# Nanobody variants against a bacterial phosphotyrosine protein phosphatase

The target is a bacterial phosphotyrosine protein phosphatase: MKKVLMVCSGNLDRSPTAAMVLAEMCAPMWVASAGTERWAKNKVTQELLEEADIICVMEDAHHRHIHKQFGPEHASKVVVLDVPDNYVCWDADLVRILKPKIRAALGLPTSQ

Starting nanobody, numbered sequentially along the chain: QWQLVESGGGLVQAGGSLRLSCTASGFTLSRHYVGWYRQTAGNEREWVAFILRDGGTDYADSVKGRFTISRDNAKNTVYLQMNSLKPEDTAVYYCATNRIVRLIAEKYWGQGTPVTVSS

Here is the predicted structure of the unmutated complex.
Amino acid sequence: MKKVLMVCSGNLDRSPTAAMVLAEMCAPMWVASAGTERWAKNKVTQELLEEADIICVMEDAHHRHIHKQFGPEHASKVVVLDVPDNYVCWDADLVRILKPKIRAALGLPTSQ
Amino acid sequence: QWQLVESGGGLVQAGGSLRLSCTASGFTLSRHYVGWYRQTAGNEREWVAFILRDGGTDYADSVKGRFTISRDNAKNTVYLQMNSLKPEDTAVYYCATNRIVRLIAEKYWGQGTPVTVSS
């Protein structure tokens, strides 16, 4: 069973879209999204970070935030997708760029 | 094929210095988190320091102020400068990055370089 946490700043656009894309792409047992800002819709917590097997963040700043606020123990579970804050939630262009980035980041094979 | 190779370990007297190197091949090291860890017999590997993709660094309390991590992108190499060494710093030192394959995230390790600090 795999548990994946998607992280952006506000948890409004990029991380909820990434969670939906992964859930449609394959069926991990648990996919959640969270944000690093103190006013994020669903804030990153130590409990969420510990529960996740993989933590996908959108930018290096998110990785730096997780380290600074929660310590270094999660570093090996973090991967950066390099998705800029240029999109609204569910944007077709956002979905299009997320699919290959998520597939590459999680080491998922393409269909034959 | 990914490879991480540590070097620079050896025997040094207390108060001395060593510089460890971690050189990558098969991938671009500067696009990854890189951590230094150390291990003594019978114990788990202990985190020492790391450098993030954006150049940010941090250190374990036990080495803060004595050790410095740095990166030379042209040489695809991360360094650990170890100053004011103590016998407690005796360990096998490893560099690591993360590698994710088929939804499994694991630390990808070098083979290690032994450091002995004599009193």
């Amino acid at each position: 069973m795999k548990k994946v946490l998607m992280v952006c700043s506000g948890n409004l656009d990029r991380s909820p879209t990434a969670a939906m894309v992964l859930a449609e792409m394959c069926a991990p047992m648990w996919v959640a999204s969270a944000g690093t800002e103190r006013w994020a819709k669903n804030k990153v917590t130590q409990e969420l970070l510990e529960e996740a097997d993989i933590i996908c963040v959108m930018e290096d700043a998110h990785h730096r935030h997780i380290h600074k606020q929660f310590g270094p123990e999660h570093a090996s579970k973090v991967v950066v997708l390099d998705v800029p804050d240029n999109y609204v939630c569910w944007d077709a262009d956002l979905v299009r760029i997320l699919k290959p980035k998520i597939r590459a980041a999680l080491g998922l094979p393409t269909s034959q | 094929q990914w490879q991480l190779v540590e070097s620079g370990g050896g025997l040094v007297q207390a108060g001395g210095s060593l510089r460890l190197s971690c050189t990558a091949s098969g991938f671009t090291l500067s696009r990854h988190y890189v951590g230094w860890y150390r291990q003594t017999a019978g114990n788990e590997r202990e985190w020492v320091a790391f450098i993030l993709r954006d150049g940010g660094t941090d250190y374990a309390d036990s080495v803060k102020g004595r050790f410095t991590i740095s990166r030379d992108n042209a040489k695809n190499t991360v360094y650990l400068q170890m100053n004011s060494l103590k016998p407690e710093d005796t360990a096998v030192y490893y560099c690591a990055t993360n590698r994710i394959v088929r939804l499994i995230a694991e630390k990808y390790w070098g083979q290690g370089t032994p450091v002995t600090v004599s009193s």

All structures and binding effects here are computed predictions, not laboratory measurements.

## 1. R102S, L103G and A105G

Together, the CDR3 replacements R102S, L103G and A105G are predicted to weaken binding greatly, so the starting design remains the template. In the template, L103 rests against target K2, I54, L106 and L108, R102 forms backbone hydrogen bonds with target L106 and G107, and A105 only grazes the surface. The variant has no reliable pose. Losing leucine's hydrophobic bulk and loosening the loop with glycines are plausible causes, but their effects cannot be separated.

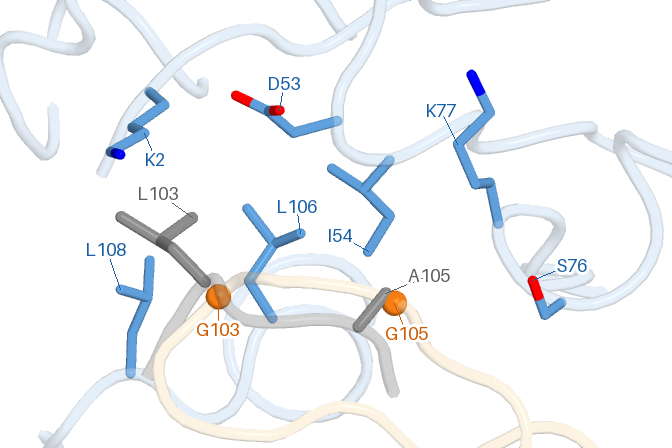
L103G and A105G near target K2, I54, L106 and L108, with old side chains in gray, new ones in orange and target residues in blue. These views use one predicted model apiece and draw its polar contacts as dashes; the text counts only contacts that most of the models share.

## 2. I100F

I100F in CDR3 is predicted to strengthen binding, and this variant becomes the template. Phenylalanine keeps isoleucine's contacts with target I54, V79 and L106 and also reaches target K77, while binder N98 stops leaning on target S76. In this setting, the larger side chain may cover the hydrophobic patch more fully.

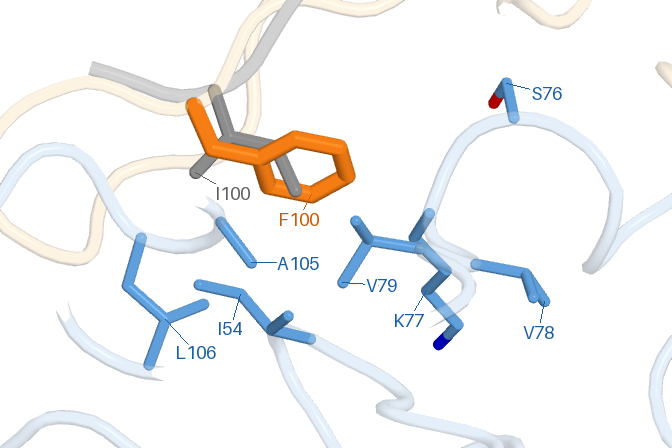
I100F beside target I54, K77, V79 and L106.

## 3. L52F

L52F in CDR2 leaves predicted binding about the same and is not kept. Leucine touches target H63, whereas phenylalanine extends along that helix to R64 and H67. Binder Y33 and W47 also gain contacts with the helix. However, binder D54 comes close to the like-charged target D60, and binder N98 loses its hydrogen bond to the backbone of target V78, so gains and losses may cancel.

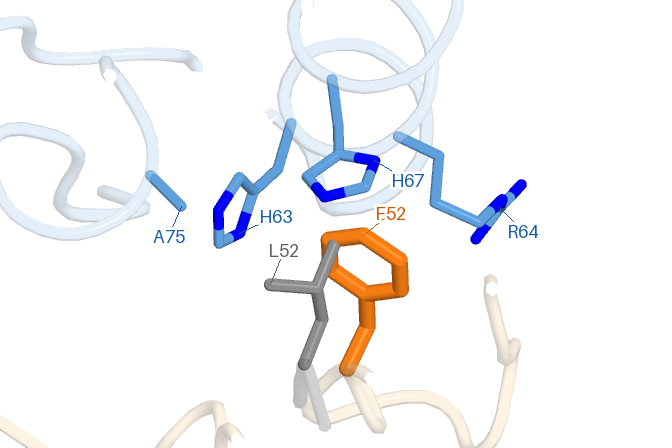
L52F beside target H63, R64 and H67.

## 4. G56A

Predicted binding is essentially unchanged by G56A in CDR2, and the template keeps glycine. Neither residue makes a lasting contact with the target, so the added methyl group apparently has nothing to engage.

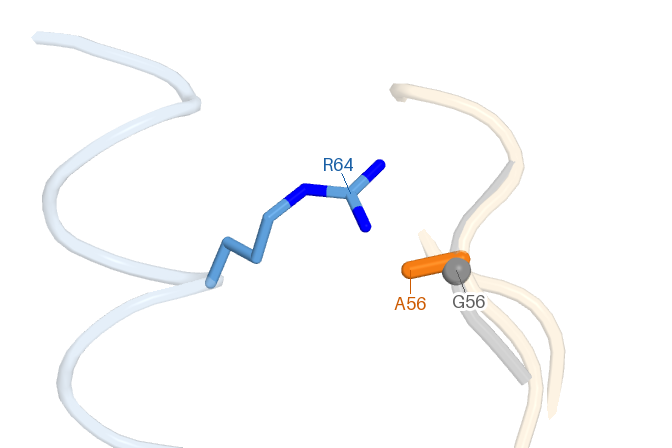
G56A with target R64.

## 5. E106Y

E106Y in CDR3 is predicted to diminish binding sharply and is dropped. Binder E106 has no consistent target contact, and the variant cannot be placed with confidence, so contacts do not explain the result. An indirect effect on loop shape or charge is possible.

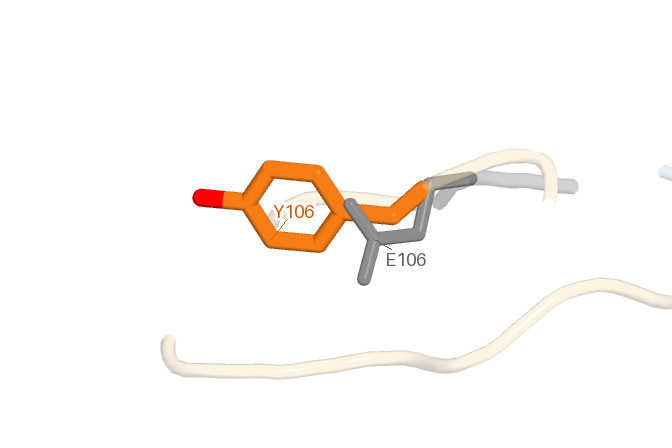
E106Y, with no target residue close enough to be drawn.

## 6. Y33R, L52F and K107P

Combining Y33R, L52F and K107P, one in each CDR, is predicted to weaken binding greatly, and the template stands. Beforehand, binder Y33 lies against target A75 and S76, and binder K107 brushes that same serine. Afterwards there is no dependable pose. Since L52F alone is neutral on this template, suspicion falls on the new charge at 33, the backbone constraint of proline at 107, or the combination.

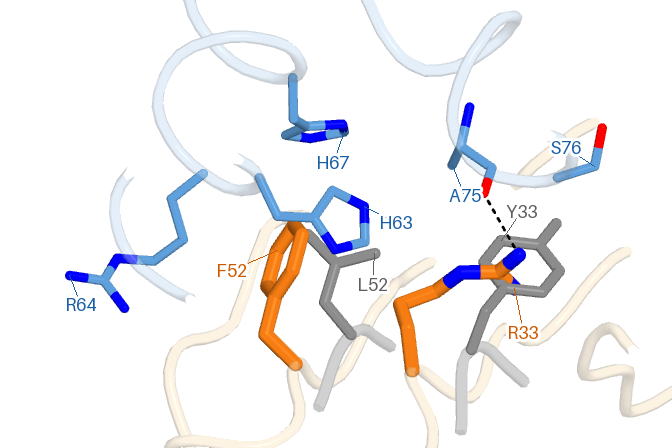
L52F and Y33R near target H63, R64, H67, A75 and S76.

## 7. L52F, F100I and R102G

The set L52F, F100I and R102G is predicted to boost binding, and all three enter the template. F52 again spans target H63, R64 and H67, with binder Y33 and W47 joining it on the helix and binder D54 nearing target D60. The restored I100 gives up target K77 but holds I54, V79 and L106.

G102 retains arginine's hydrogen bonds to target L106 and G107, which run between backbones and need no side chain. This variant alone cannot show which replacement supplies the gain.

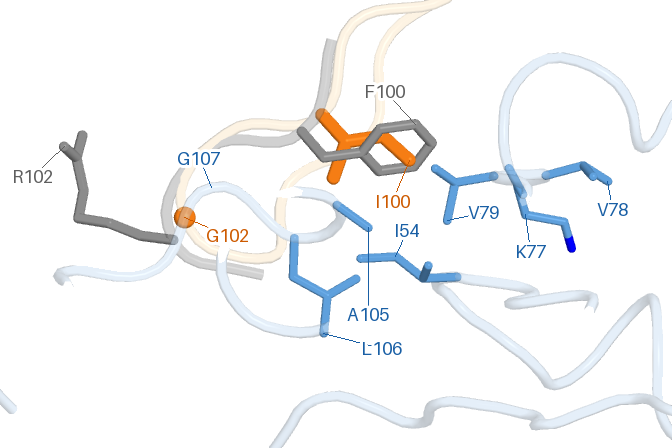
F100I and R102G near target I54, K77, V79, L106 and G107.

## 8. V101W

With V101W in CDR3, predicted binding holds steady, so valine stays. Valine skims target L106 and G107, while tryptophan settles against G107. Lying on a loop glycine probably buries too little of the large ring to matter.

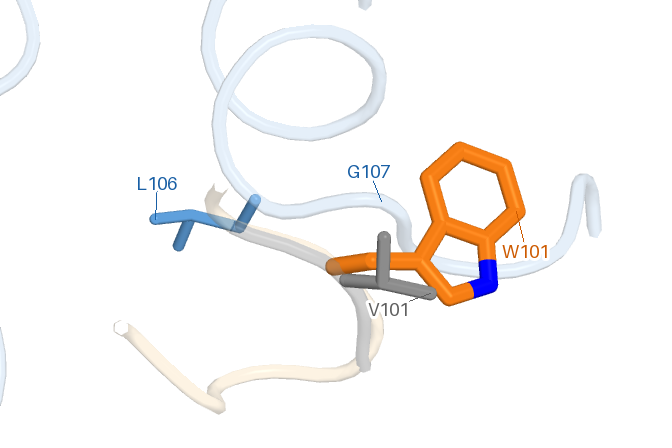
V101W beside target L106 and G107.

## 9. I104L

I104L in CDR3 is predicted to diminish binding and is set aside. Isoleucine only lightly touches target K2 and I54, and leucine sits more firmly against K2, so the contacts give no clear reason for the loss. Isoleucine's branching next to the backbone may suit the loop's shape better.

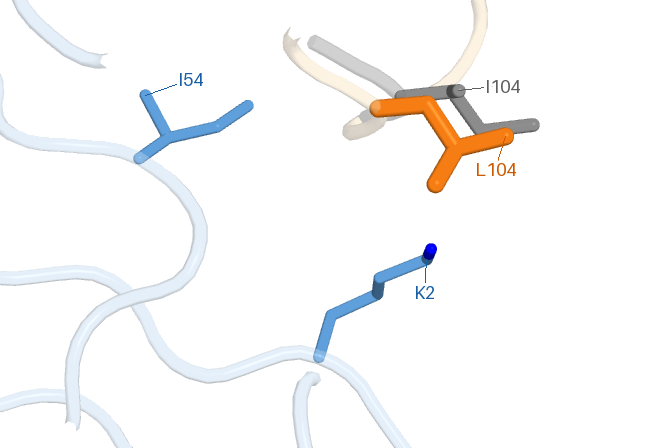
I104L beside target K2 and I54.

## 10. I100F

On the current template, I100F is predicted to weaken binding greatly, and isoleucine stays. Phenylalanine keeps target I54, V79 and L106 and adds K77 and V78, while binder L103 gains a backbone hydrogen bond to target K2. These contacts do not account for the drop.

The same replacement is favorable in variant 2, before F52 and G102 are present. The fit of the ring probably depends on how the rest of the binder sits, so a replacement needs retesting when its background changes.

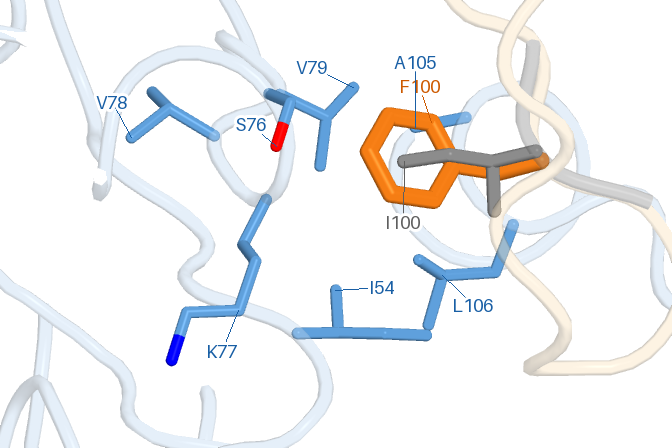
I100F among target I54, K77, V78, V79 and L106.

## 11. A105G

A105G in CDR3 is predicted to diminish binding and is not carried forward. Both residues make only glancing contact with target D53, I54, S76 and K77. Elsewhere, binder G102 loses its backbone bonds to target L106 and G107, and binder L103 loses target M29. New contacts from binder Y33 to target S76 and binder I104 to target K2 apparently do not compensate. Glycine's flexibility may let the loop shift.

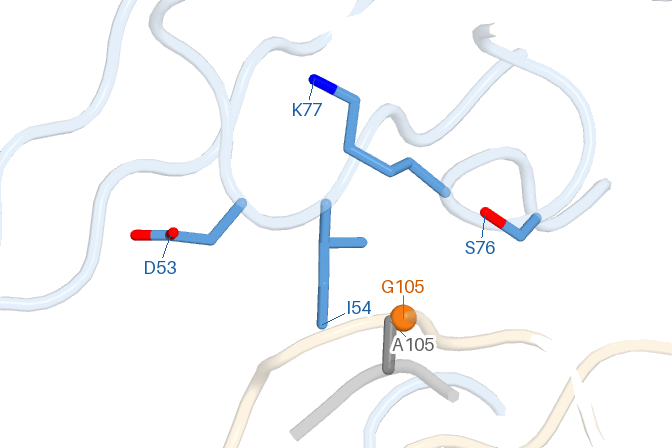
A105G near target D53, I54, S76 and K77.

## 12. Y33T

The CDR1 replacement Y33T is predicted to weaken binding, leaving the template as it is. Tyrosine contacts target H63 and A75. Threonine still touches H63 and adds a hydrogen bond to it, but no longer reaches A75. A small polar side chain seems a poor substitute for a broad ring here.

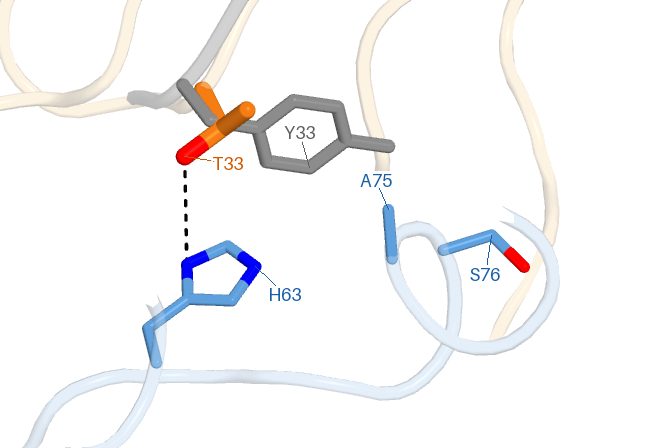
Y33T beside target H63, A75 and S76.

## 13. N98V, V101M and K107S

Made together in CDR3, N98V, V101M and K107S are predicted to diminish binding sharply, and none is kept. N98 hydrogen-bonds to the backbone of target S76 and V78, whereas valine has no polar side-chain group and merely rests on S76. S107 loses lysine's contact with target S76, and position 101 stays marginal. The lost hydrogen bonds are a plausible cause, although N98V is not tested alone.

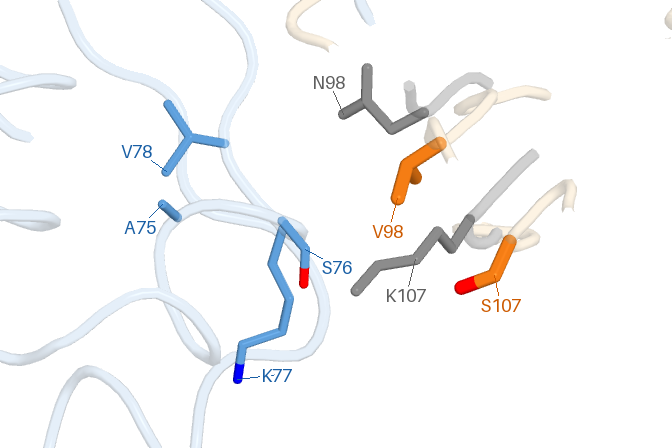
N98V and K107S near target A75, S76, K77 and V78.

## 14. Y33E

Y33E is predicted to weaken binding greatly and is discarded. Like threonine, glutamate touches and hydrogen-bonds to target H63 but loses A75, while binder A105 gains contact with target K77. The larger penalty may reflect both the missing ring and the cost of partly burying a negative charge.

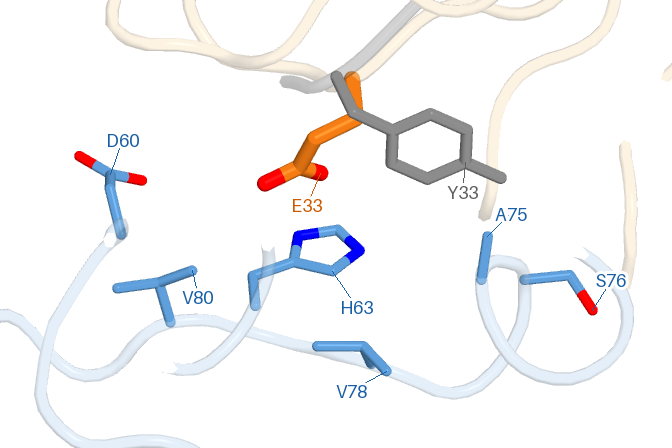
Y33E near target D60, H63, A75 and S76.

## 15. Y33W

Y33W is predicted to strengthen binding and joins the template. Tryptophan keeps target H63 and contacts S76 in place of A75. CDR3 adjusts too: I104 now lies against target K2 and D53, and binder A105 forms a backbone hydrogen bond with that aspartate. Binder N98 sits less closely on target S76, and G102 loses its bonds to target L106 and G107, which suggests those bonds are dispensable. Taken with the other replacements at 33, this points to a preference for a large aromatic surface.

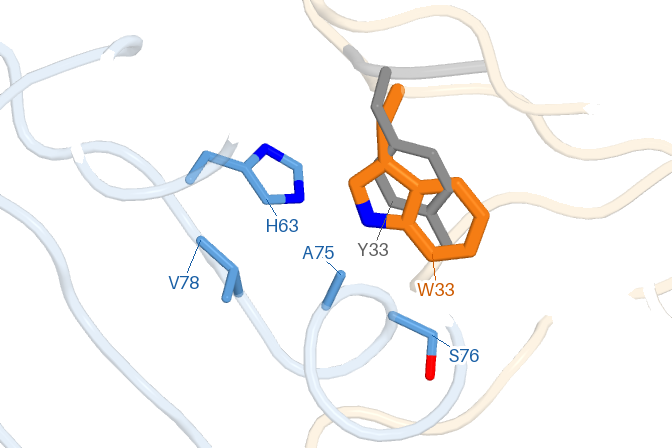
Y33W beside target H63, A75, S76 and V78.

## 16. F52N, D58E and L103I

F52N and D58E in CDR2, with L103I in CDR3, are predicted to diminish binding severely, so the template is unchanged. In the template, F52 covers target H63, R64 and H67, D58 hydrogen-bonds to target H67, and L103 nestles among target K2, M29, L106 and L108. No trustworthy pose emerges for the variant. Altering the helix contacts and the hydrophobic patch at once may be too disruptive, but no single replacement can be blamed.

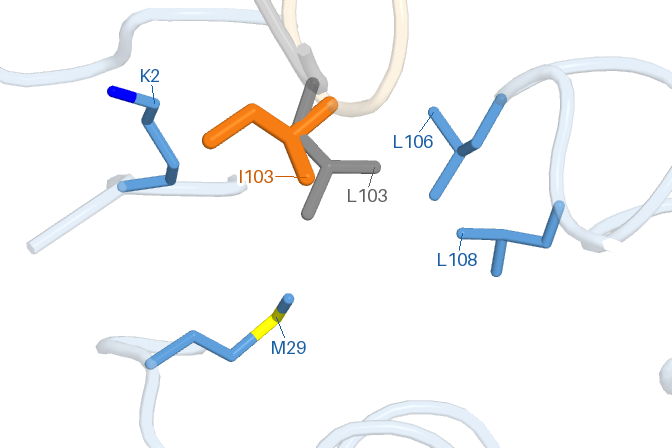
L103I near target K2, M29, L106 and L108, with the variant laid onto the template's pose.

## 17. R53K

R53K in CDR2 makes no appreciable difference to predicted binding, and arginine is retained. Lysine preserves the salt bridges to target D60 and D82 and the contact with V80, giving up only the close fit against D60. Positive charge appears to matter more than which side chain delivers it.

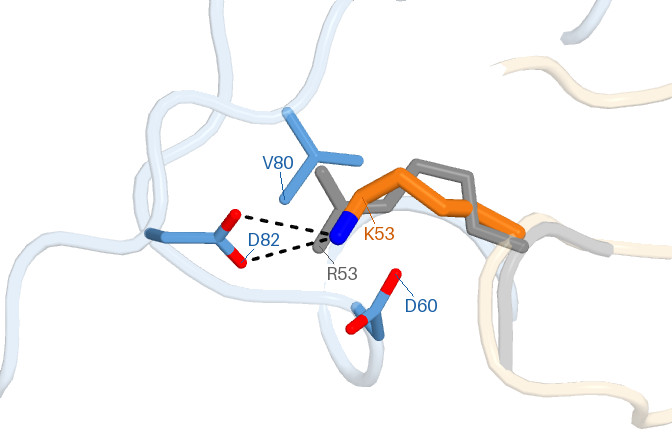
R53K beside target D60, V80 and D82.

## 18. F52Y, N98S and I104M

The variant carrying F52Y, N98S and I104M is predicted to weaken binding and is not adopted. Y52 keeps the helix contacts and hydrogen-bonds to target H67, but binder D58 loses its own bond to that histidine. The shorter S98 lacks asparagine's bonds to the backbone of target S76 and V78, and binder I100 loses target V79. M104 still contacts target K2 and D53. As in variant 13, losing N98 is a reasonable but unproven explanation.

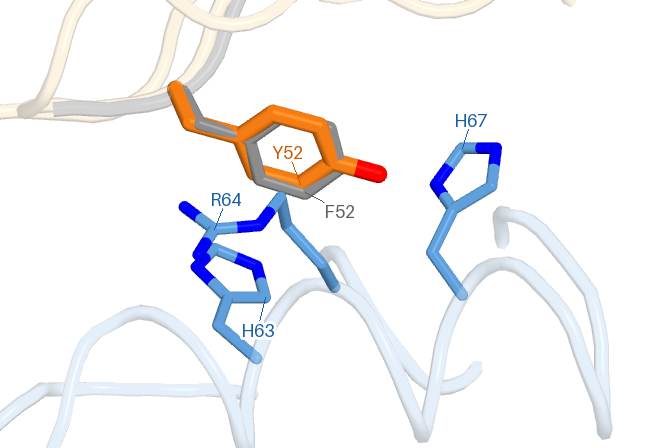
F52Y beside target H63, R64 and H67.

## 19. L103F

L103F in CDR3 is predicted to leave binding much as it is, so leucine stays. Phenylalanine keeps target K2, M29, L106 and L108 and also reaches C26. The patch seems to accept a larger hydrophobic residue without rewarding it.

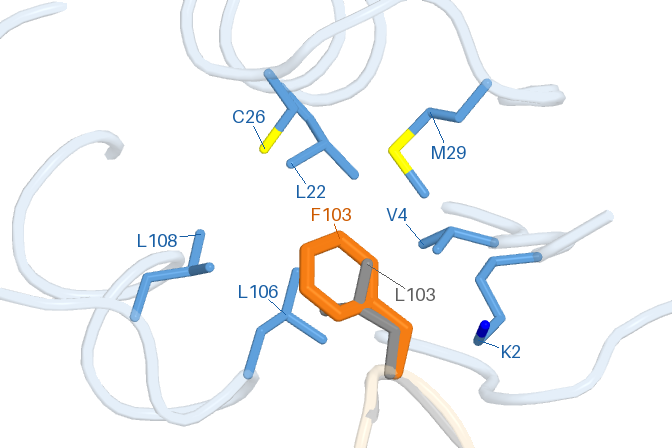
L103F among target K2, C26, M29, L106 and L108.

## The resulting design

The best design overall is variant 15, which carries Y33W, L52F and R102G. It is predicted to bind far more strongly than the starting nanobody, with a confidently modelled interface.

Its sequence is: QWQLVESGGGLVQAGGSLRLSCTASGFTLSRHWVGWYRQTAGNEREWVAFIFRDGGTDYADSVKGRFTISRDNAKNTVYLQMNSLKPEDTAVYYCATNRIVGLIAEKYWGQGTPVTVSS

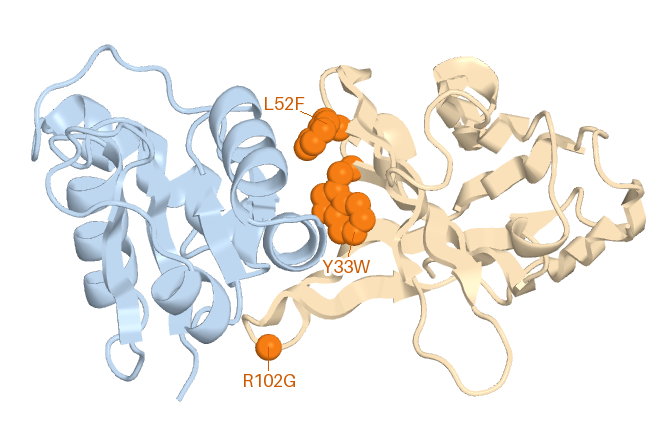
The whole final complex, with the target in pale blue, the binder in pale orange and side chains that differ from the start as orange spheres.

## What this target wants from a binder

The predictions favor aromatic coverage of the target helix bearing H63, R64 and H67. Binder W33, W47, F50 and F52 supply it, and D58 adds a hydrogen bond. The clearest evidence is for tryptophan at 33, since F52 accompanies a gain only in combination. Nearby, the acidic target residues D60 and D82 pair with either arginine or lysine at binder position 53.

In CDR3, the predictions favor isoleucine at 100 against target I54, V79 and L106, and leucine or phenylalanine at 103 against target M29, L106 and L108. They also support keeping binder I104 and A105 and, less directly, N98 for its hydrogen bonds to the target backbone.

They disfavor threonine or a charged residue at 33, leucine at 104, glycine at 105, tyrosine in place of E106, and phenylalanine at 100 once F52 and G102 are present. Added contact alone is a poor guide, as larger side chains at 101 and 103 touch more of the target without improving predicted binding.